Designing a minibinder for a DUF892 family protein

The binder covers a helical surface of a DUF892 family protein from Actinomycetes, where acidic and basic side chains lie among hydrophobic ones.

Target sequence: MKDGIAHTLRALHHGERRLERDLVAVSERHAGEHEVHHVATDLAAWSREHAGRLAEFAAAEGLRLDDDRPAPPPGEGPEGLLLLHDLRALHLAATENSLYWEMLAQVARATRDERLLELASDCHPQTLRQMRWTDTLIKQVSPQVLTSL

Starting binder, 70 residues: PPEPITAADEDTLDPDEFQRRNNADMAWSFLRRRGYSPPEALRYAEAYVAEFGDEPFSYDRLIAFVEARQ

This is the structural model for those sequences.
């Protein structure tokens, strides 16, 4: 396996494990927000499944994956902004993972790697759902939250 | 099952069609995770989009819509 592909797989695996942990934390932090609680739980499950798929792919290629990095601290600021800061952080993390899936899909096409292309094609749409939901909710809650501090 | 939305679709579909496609994709996906069978999830997702497809997706509205029809 080329070093650039291995680096990208490691970065994406780390990004999916980080995003899973962050989504679980957001689900728990906002348990009284029913939509956030339930949706963040479901989105976290997709990142957990993606991390598992990446680990299986890496094992089949003889690639070692790195240990977890510590989770970043929660956003700071007035408590009323906490949800918006959480959604922004989740959106940015999902966007980064989406770009890694695109890189892997492009290299899989160029090298005719059908297994890698199938992996990216199966997982990327779920990463796009993580991006779209966080974006939609930011748009929905920003007017009230930002005018009510 | 509905065709998954790709990164290219947001750039190529008109905004109203993308909104409806996004509602269909989200509704089906979350109903599947909630345990609805593939044909049930599709039926409810289509009904949800017929009523709310022009609005931003809402999970709570989806669940209320589906539960009212059980």
């Amino acid at each position: 396996m080329k070093d650039g592909i291995a680096h990208t797989l490691r970065a994406l695996h780390h990004g999916e494990r980080r995003l899973e942990r962050d989504l679980v934390a957001v689900s728990e932090r906002h348990a009284g927000e029913h939509e956030v609680h339930h949706v963040a739980t479901d989105l976290a499950a997709w990142s957990r499944e993606h991390a598992g798929r990446l680990a299986e792919f890496a094992a089949a290629e003889g690639l070692r994956l790195d240990d977890d990095r510590p989770a970043p601290p929660p956003g700071e600021g007035p408590e009323g902004l906490l949800l918006l800061h959480d959604l922004r952080a989740l959106h940015l993390a999902a966007t980064e993972n989406s770009l890694y899936w695109e890189m892997l899909a492009q290299v899989a096409r160029a090298t005719r790697d059908e297994r890698l292309l199938e992996l990216a094609s199966d997982c990327h749409p779920q990463t796009l759902r993580q991006m779209r939901w966080t974006d939609t909710l930011i748009k929905q809650v920003s007017p009230q939250v930002l005018t009510s501090l | 099952p509905p065709e998954p939305i790709t990164a290219a679709d947001e750039d190529t579909l008109d905004p109203d069609e993308f909104q409806r496609r996004n509602n269909a994709d989200m509704a089906w996906s979350f109903l599947r995770r909630r345990g609805y069978s593939p044909p049930e999830a599709l039926r409810y997702a289509e009904a949800y989009v017929a009523e709310f497809g022009d609005e931003p997706f809402s999970y709570d509205r989806l669940i209320a819509f589906v539960e009212a029809r059980q």

Every structure and outcome described here comes from a model's prediction rather than an experiment.

At the start, the binder's second helix lies across target Val39, Asp42, Trp46, Arg129 and Arg132, while the beginning of its fourth helix meets target Glu35 and His38. Each trial swaps binder residues in the best design so far and is judged against that design.

1. Q: Would swapping Ser29 to Glu and Ser58 to His make a stronger or a weaker candidate? A: Weaker, the prediction suggests, so the starting design stays. In helix 2, Glu29 replaces a hydrogen bond to target Arg129 with a salt bridge, while loop residue His58 preserves a hydrogen bond to target Glu35. However, binder Phe30 loses contact with target Leu43 and Trp46, and binder Asp60 loses its backbone hydrogen bond to target Glu35. These losses may outweigh the new charge pair.

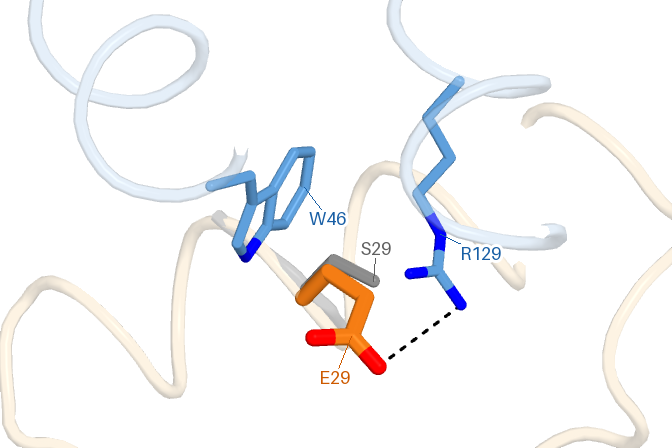
Ser29 to Glu beside target Trp46 and Arg129, with the old side chain gray, the new one orange and target residues blue. Here and below, any dashes link polar atoms that lie close in one sampled model; the text follows the consensus of the predictions, so the two can differ.

2. Q: How do Ser29 to Ala and Tyr59 to Phe change binding? A: They boost predicted binding, and both are kept. Ala29 gives up the hydrogen bond to target Arg129 but still rests against it and Trp46. In helix 4, Phe59 retains tyrosine's contacts with target Glu35, His38 and Val39. Each swap removes a hydroxyl, which may make burial easier, though neither can be credited separately.

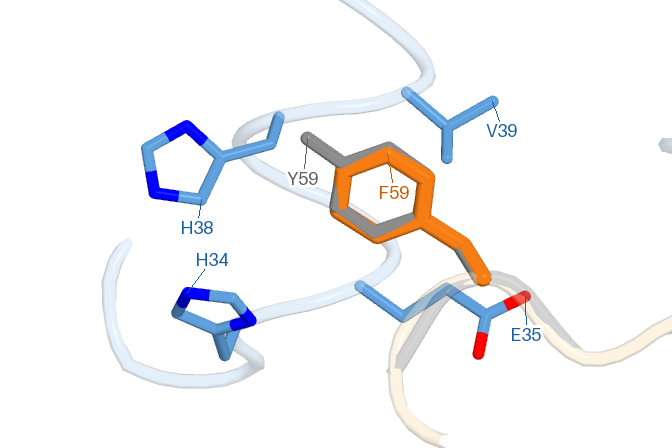
Tyr59 to Phe near target His34, Glu35, His38 and Val39.

3. Q: Would Asn22 to Asp and Asp25 to Tyr compromise the binder's hold? A: Unlikely; the hold is predicted to tighten, and both helix 2 swaps carry forward. Where Asn22 hydrogen-bonds to target Arg132, Asp22 forms salt bridges with Arg129 and Arg132, taking over the role of binder Asp25. Tyr25 lies against target Trp46, Gln126 and Arg129 and hydrogen-bonds to Gln126. Binder Glu10 and Gln19 also gain polar links to the arginines, although some packing is lost elsewhere. The benefit plausibly comes from adding an aromatic surface while preserving charge pairing.

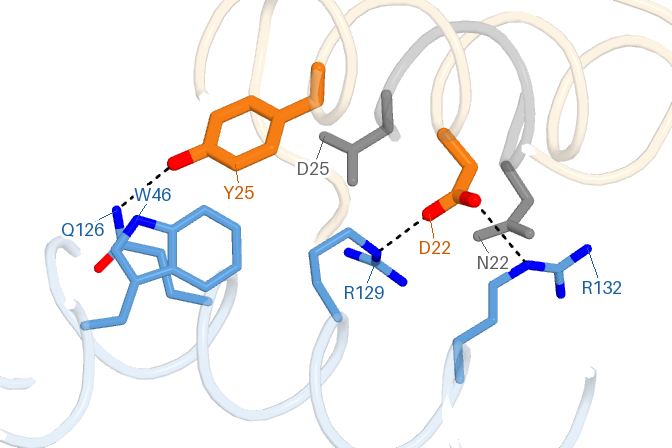
Asn22 to Asp and Asp25 to Tyr with target Trp46, Gln126, Arg129 and Arg132.

4. Q: Does Gln19 to Ile improve binding, or is it a liability? A: It is a large predicted liability and is dropped. In helix 2, Gln19 hydrogen-bonds to target Arg132, whereas the nonpolar isoleucine finds no lasting partner. Binder Ile5 and Glu10 also lose target Arg129. The amide may therefore help organize the wider network around the arginines.

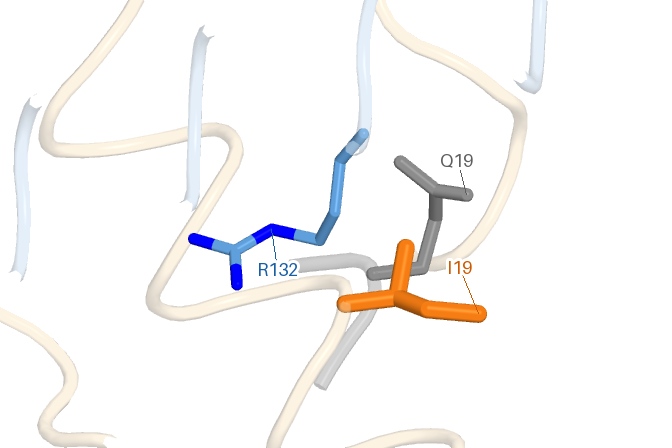
Gln19 to Ile beside target Arg132.

5. Q: Is the variant with Arg33 to Ile and Pro56 to Thr better, worse or the same for binding? A: Far worse, as modelled, so neither swap stays. Arg33 in helix 2 lies against target Asp42 and pairs with Glu49, while loop residue Pro56 rests on target Thr136. The variant cannot be placed reliably on the target, leaving its contacts unknown.

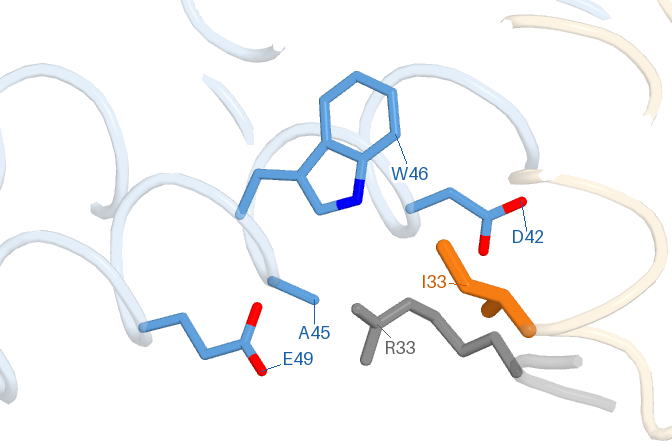
Arg33 to Ile near target Asp42, Ala45, Trp46 and Glu49.

6. Q: Would Phe18 to Leu give a stronger or a weaker candidate? A: Stronger, by prediction, and it joins the best design so far. In helix 2, Phe18 leans on target Arg132, which the smaller leucine only grazes. The contacts do not explain this gain.

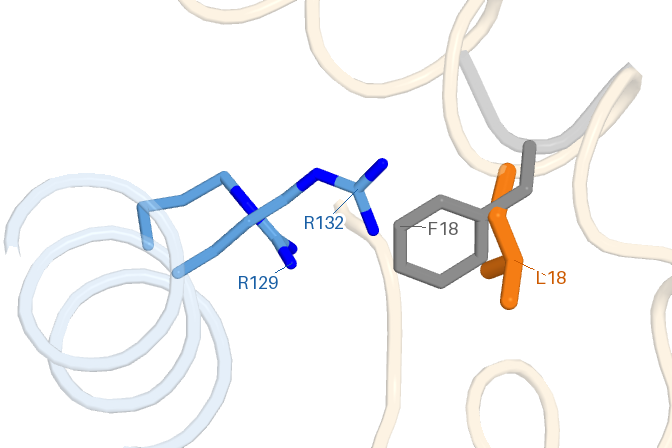
Phe18 to Leu beside target Arg129 and Arg132.

7. Q: What do Thr6 to Tyr and Arg33 to Asn do to binding? A: They sharply erode predicted binding and are discarded. Loop position 6 trades a faint contact with target Leu128 for packing against Pro125. Asn33 only brushes target Asp42, losing arginine's salt bridges to Asp42 and Glu49. Weaker engagement of this acidic patch is a plausible cause, but Tyr6 may contribute.

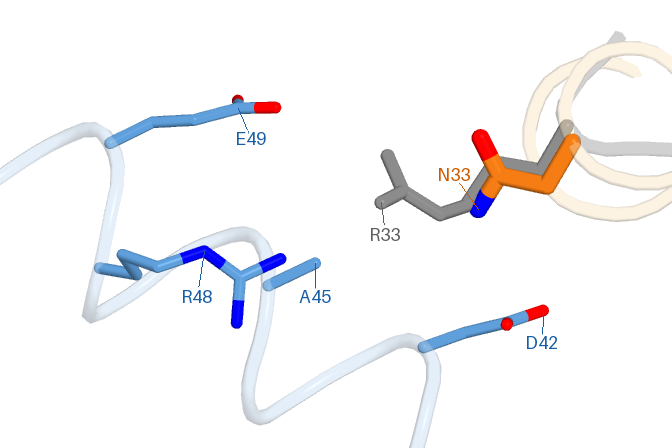
Arg33 to Asn near target Asp42, Ala45, Arg48 and Glu49.

8. Q: Would Ile5 to Gln and Phe59 to Trp compromise the hold? A: Yes, severely in the model, so both are rejected. Loop residue Ile5 sits against target Arg129, while glutamine only skims that area. Trp59 keeps target Glu35 and His38 but loses Val39, perhaps because of its bulk. Some contacts form elsewhere, but binder Gln19 loses its hydrogen bond to target Arg132.

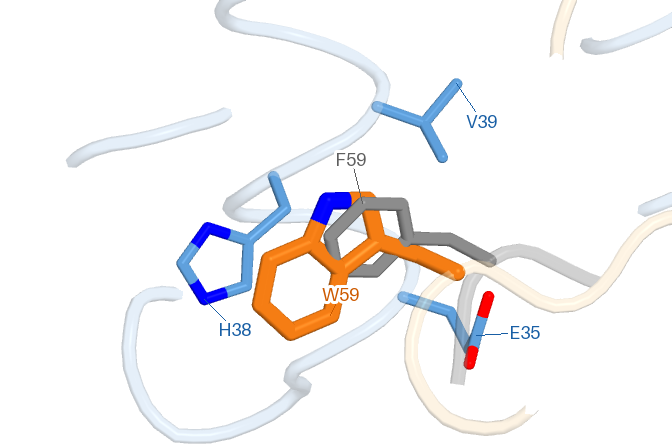
Phe59 to Trp with target Glu35, His38 and Val39.

9. Q: Do Arg33 to Ile and Phe57 to His improve binding, or are they a liability? A: They are a major computed liability, and neither is kept. Isoleucine cannot reproduce arginine's salt bridges to target Asp42 and Glu49, and His57 replaces a loop residue in light contact with target Glu35 and Val39. No dependable bound structure emerges. Ile33 also appears in trial 5, making it a suspect.

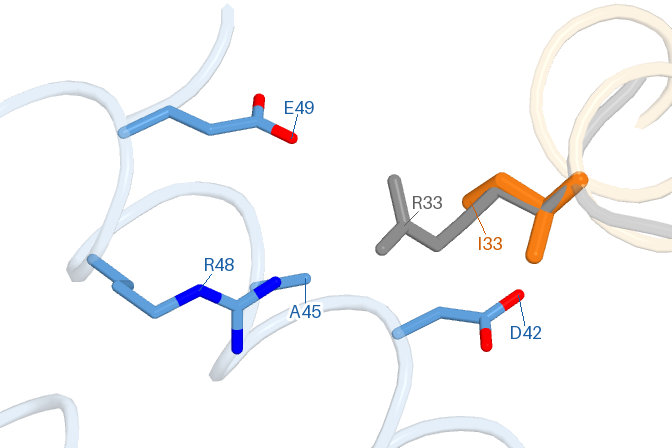
Arg33 to Ile, laid onto the earlier design's pose, near target Asp42, Ala45, Arg48 and Glu49.

10. Q: With Ile5 to Lys and Arg33 to Glu, is binding better, worse or the same? A: Far worse, by prediction, and the best design so far stands. The binder's placement is uncertain, but repulsion could contribute at either site: lysine replaces a residue touching target Arg129, and glutamate replaces the partner of target Asp42 and Glu49.

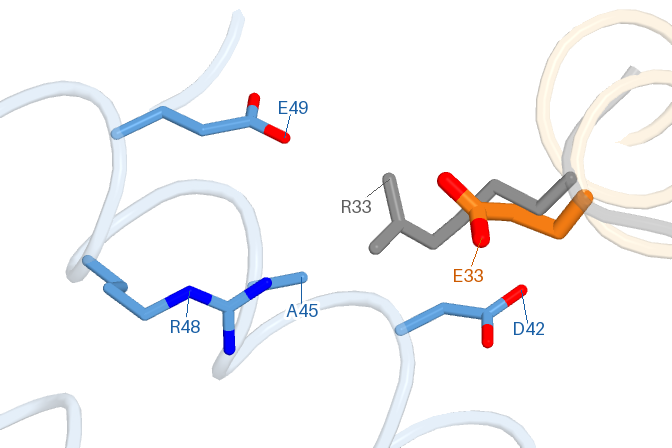
Arg33 to Glu, overlaid on the earlier design's pose, with target Asp42, Ala45, Arg48 and Glu49.

11. Q: Would Ala29 to Glu and Arg34 to Asn make a stronger or a weaker candidate? A: Much weaker, the model suggests, so both helix 2 swaps are dropped. Ala29 lightly touches target Trp46, and Arg34 forms a salt bridge with target Asp42. The variant has no trustworthy arrangement on the target. Losing that bridge could matter, as could adding a larger, charged side chain beside the tryptophan.

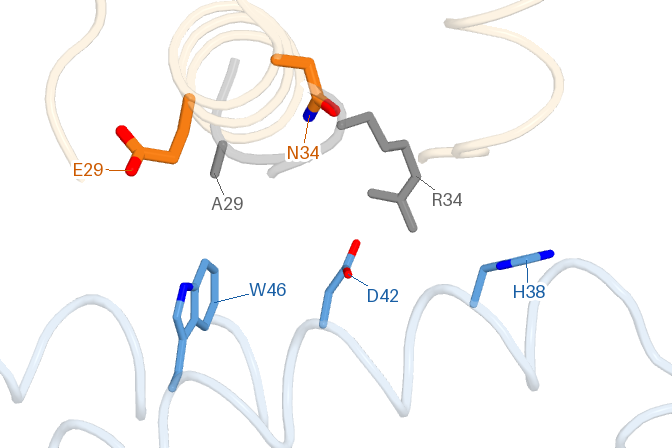
Ala29 to Glu and Arg34 to Asn near target His38, Asp42 and Trp46.

12. Q: How do Asp22 to Glu and Asp60 to Arg change binding? A: They greatly erode modelled binding and are left behind. Asp22 bridges target Arg129 and Arg132, and glutamate offers the same charge with a longer reach. Asp60 in helix 4 sits against target Glu35, so arginine might seem a better match. With no reliable complex to inspect, the loss remains unexplained.

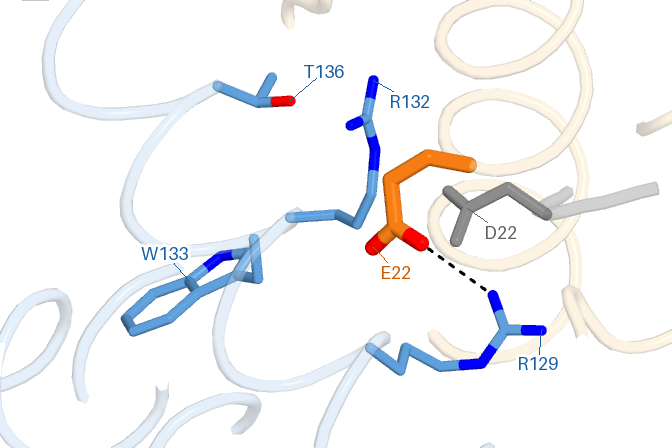
Asp22 to Glu with target Arg129, Arg132, Trp133 and Thr136.

13. Q: Are Gln19 to Asn and Phe30 to Tyr likely to compromise the hold? A: Yes, a large loss is predicted, and neither carries forward. The shorter Asn19 may fail to reach target Arg132. In helix 2, Phe30 nestles among target Val39, Asp42, Leu43 and Trp46, a mostly nonpolar site that may resist an added hydroxyl. Both ideas are tentative, since the model cannot position this variant with confidence.

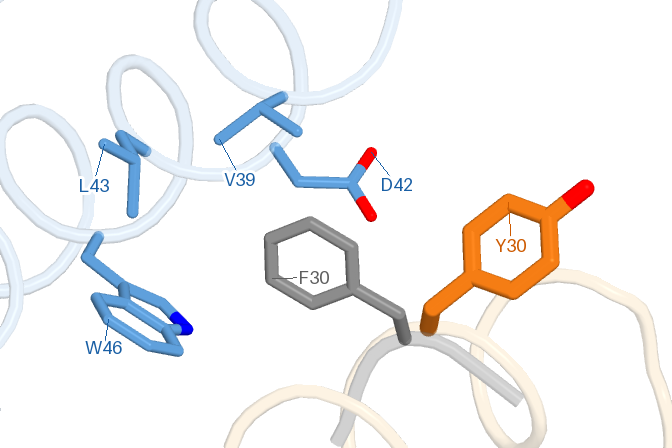
Phe30 to Tyr, laid onto the earlier design's pose, among target Val39, Asp42, Leu43 and Trp46.

14. Q: Are Arg33 to Met and Phe57 to Val an improvement or a liability? A: A serious liability for predicted binding, so both are discarded. Methionine is long but lacks the charge that pairs with target Asp42 and Glu49. Valine shrinks a side chain that only grazes target Glu35 and Val39. The variant's own contacts cannot be established.

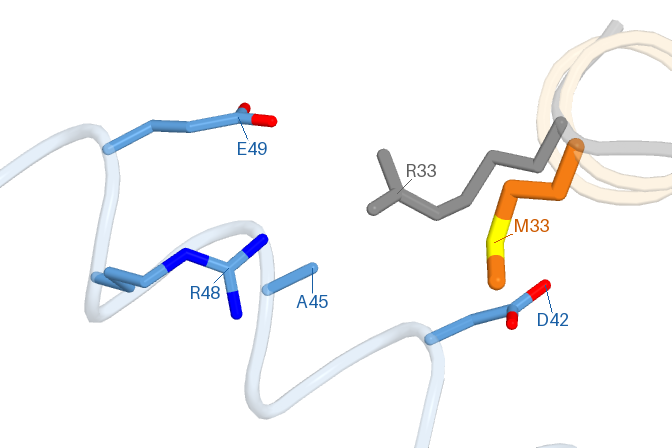
Arg33 to Met, overlaid on the earlier design's pose, near target Asp42, Ala45, Arg48 and Glu49.

15. Q: Is Arg33 to His better, worse or the same for binding? A: About the same, as computed, so Arg33 stays. Histidine loses the salt bridges but still lies against target Asp42 and hydrogen-bonds to it. It also avoids arginine's close approach to the positive target Arg48. A polar bond to target Asp42 may thus matter more than a full positive charge.

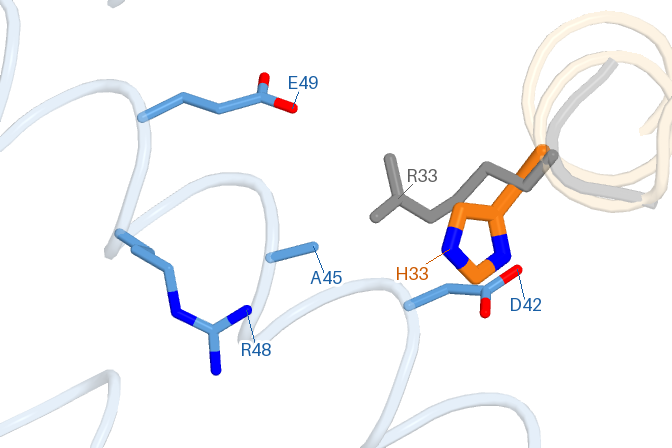
Arg33 to His beside target Asp42, Ala45, Arg48 and Glu49.

16. Q: Would Phe57 to Val and Phe59 to Leu give a stronger or a weaker candidate? A: Neither; predicted binding is about equivalent, and the swaps are not adopted. Val57 still brushes target Glu35, and Leu59 preserves the contacts with target Glu35, His38 and Val39. Binder Phe30 loses much of its packing, perhaps offset by gains at binder Ile5, Leu18 and Ala29. Tolerance of Val57 here points toward Met33 as the problem in trial 14.

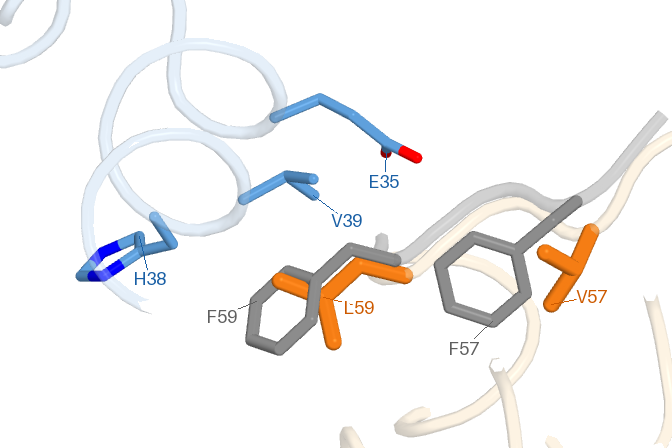
Phe57 to Val and Phe59 to Leu with target Glu35, His38 and Val39.

The best design overall comes from trial 6 and is predicted to bind far better than the start. It carries Phe18 to Leu, Asn22 to Asp, Asp25 to Tyr, Ser29 to Ala and Tyr59 to Phe.

Final sequence: PPEPITAADEDTLDPDELQRRDNAYMAWAFLRRRGYSPPEALRYAEAYVAEFGDEPFSFDRLIAFVEARQ

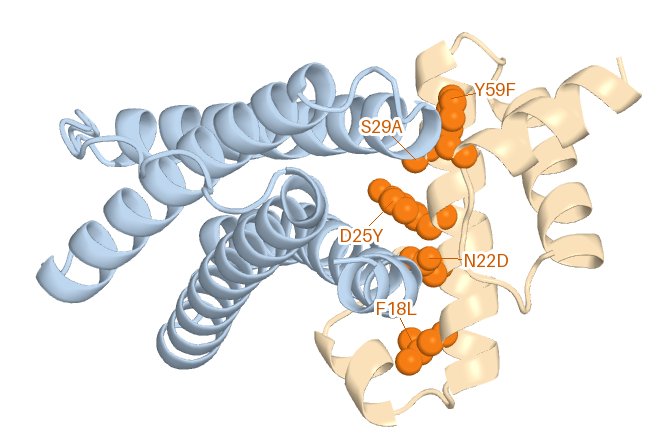
The whole final complex, with the target pale blue, the binder pale orange and side chains that differ from the start as orange spheres.

Around target Arg129 and Arg132, the predictions favor acidic and hydrogen-bonding partners, supplied by binder Glu10, Asp22 and Gln19, with Ile5 and Tyr25 packing alongside and leucine preferred to phenylalanine at position 18. On the patch around target Val39 and Trp46, they favor binder Phe30, a small residue at 29 and a hydrophobic Phe or Leu at 59. Target Asp42 appears to want polar partners, with Arg or His at binder position 33 and Arg at 34.

The clearest swap to avoid is Gln19 to Ile, which is tested alone. Paired swaps give less certain warnings against Asn19, Glu22, Glu29, Tyr30, Asn34 and Trp59 in the binder, and against side chains at position 33 that give up the polar bond to target Asp42.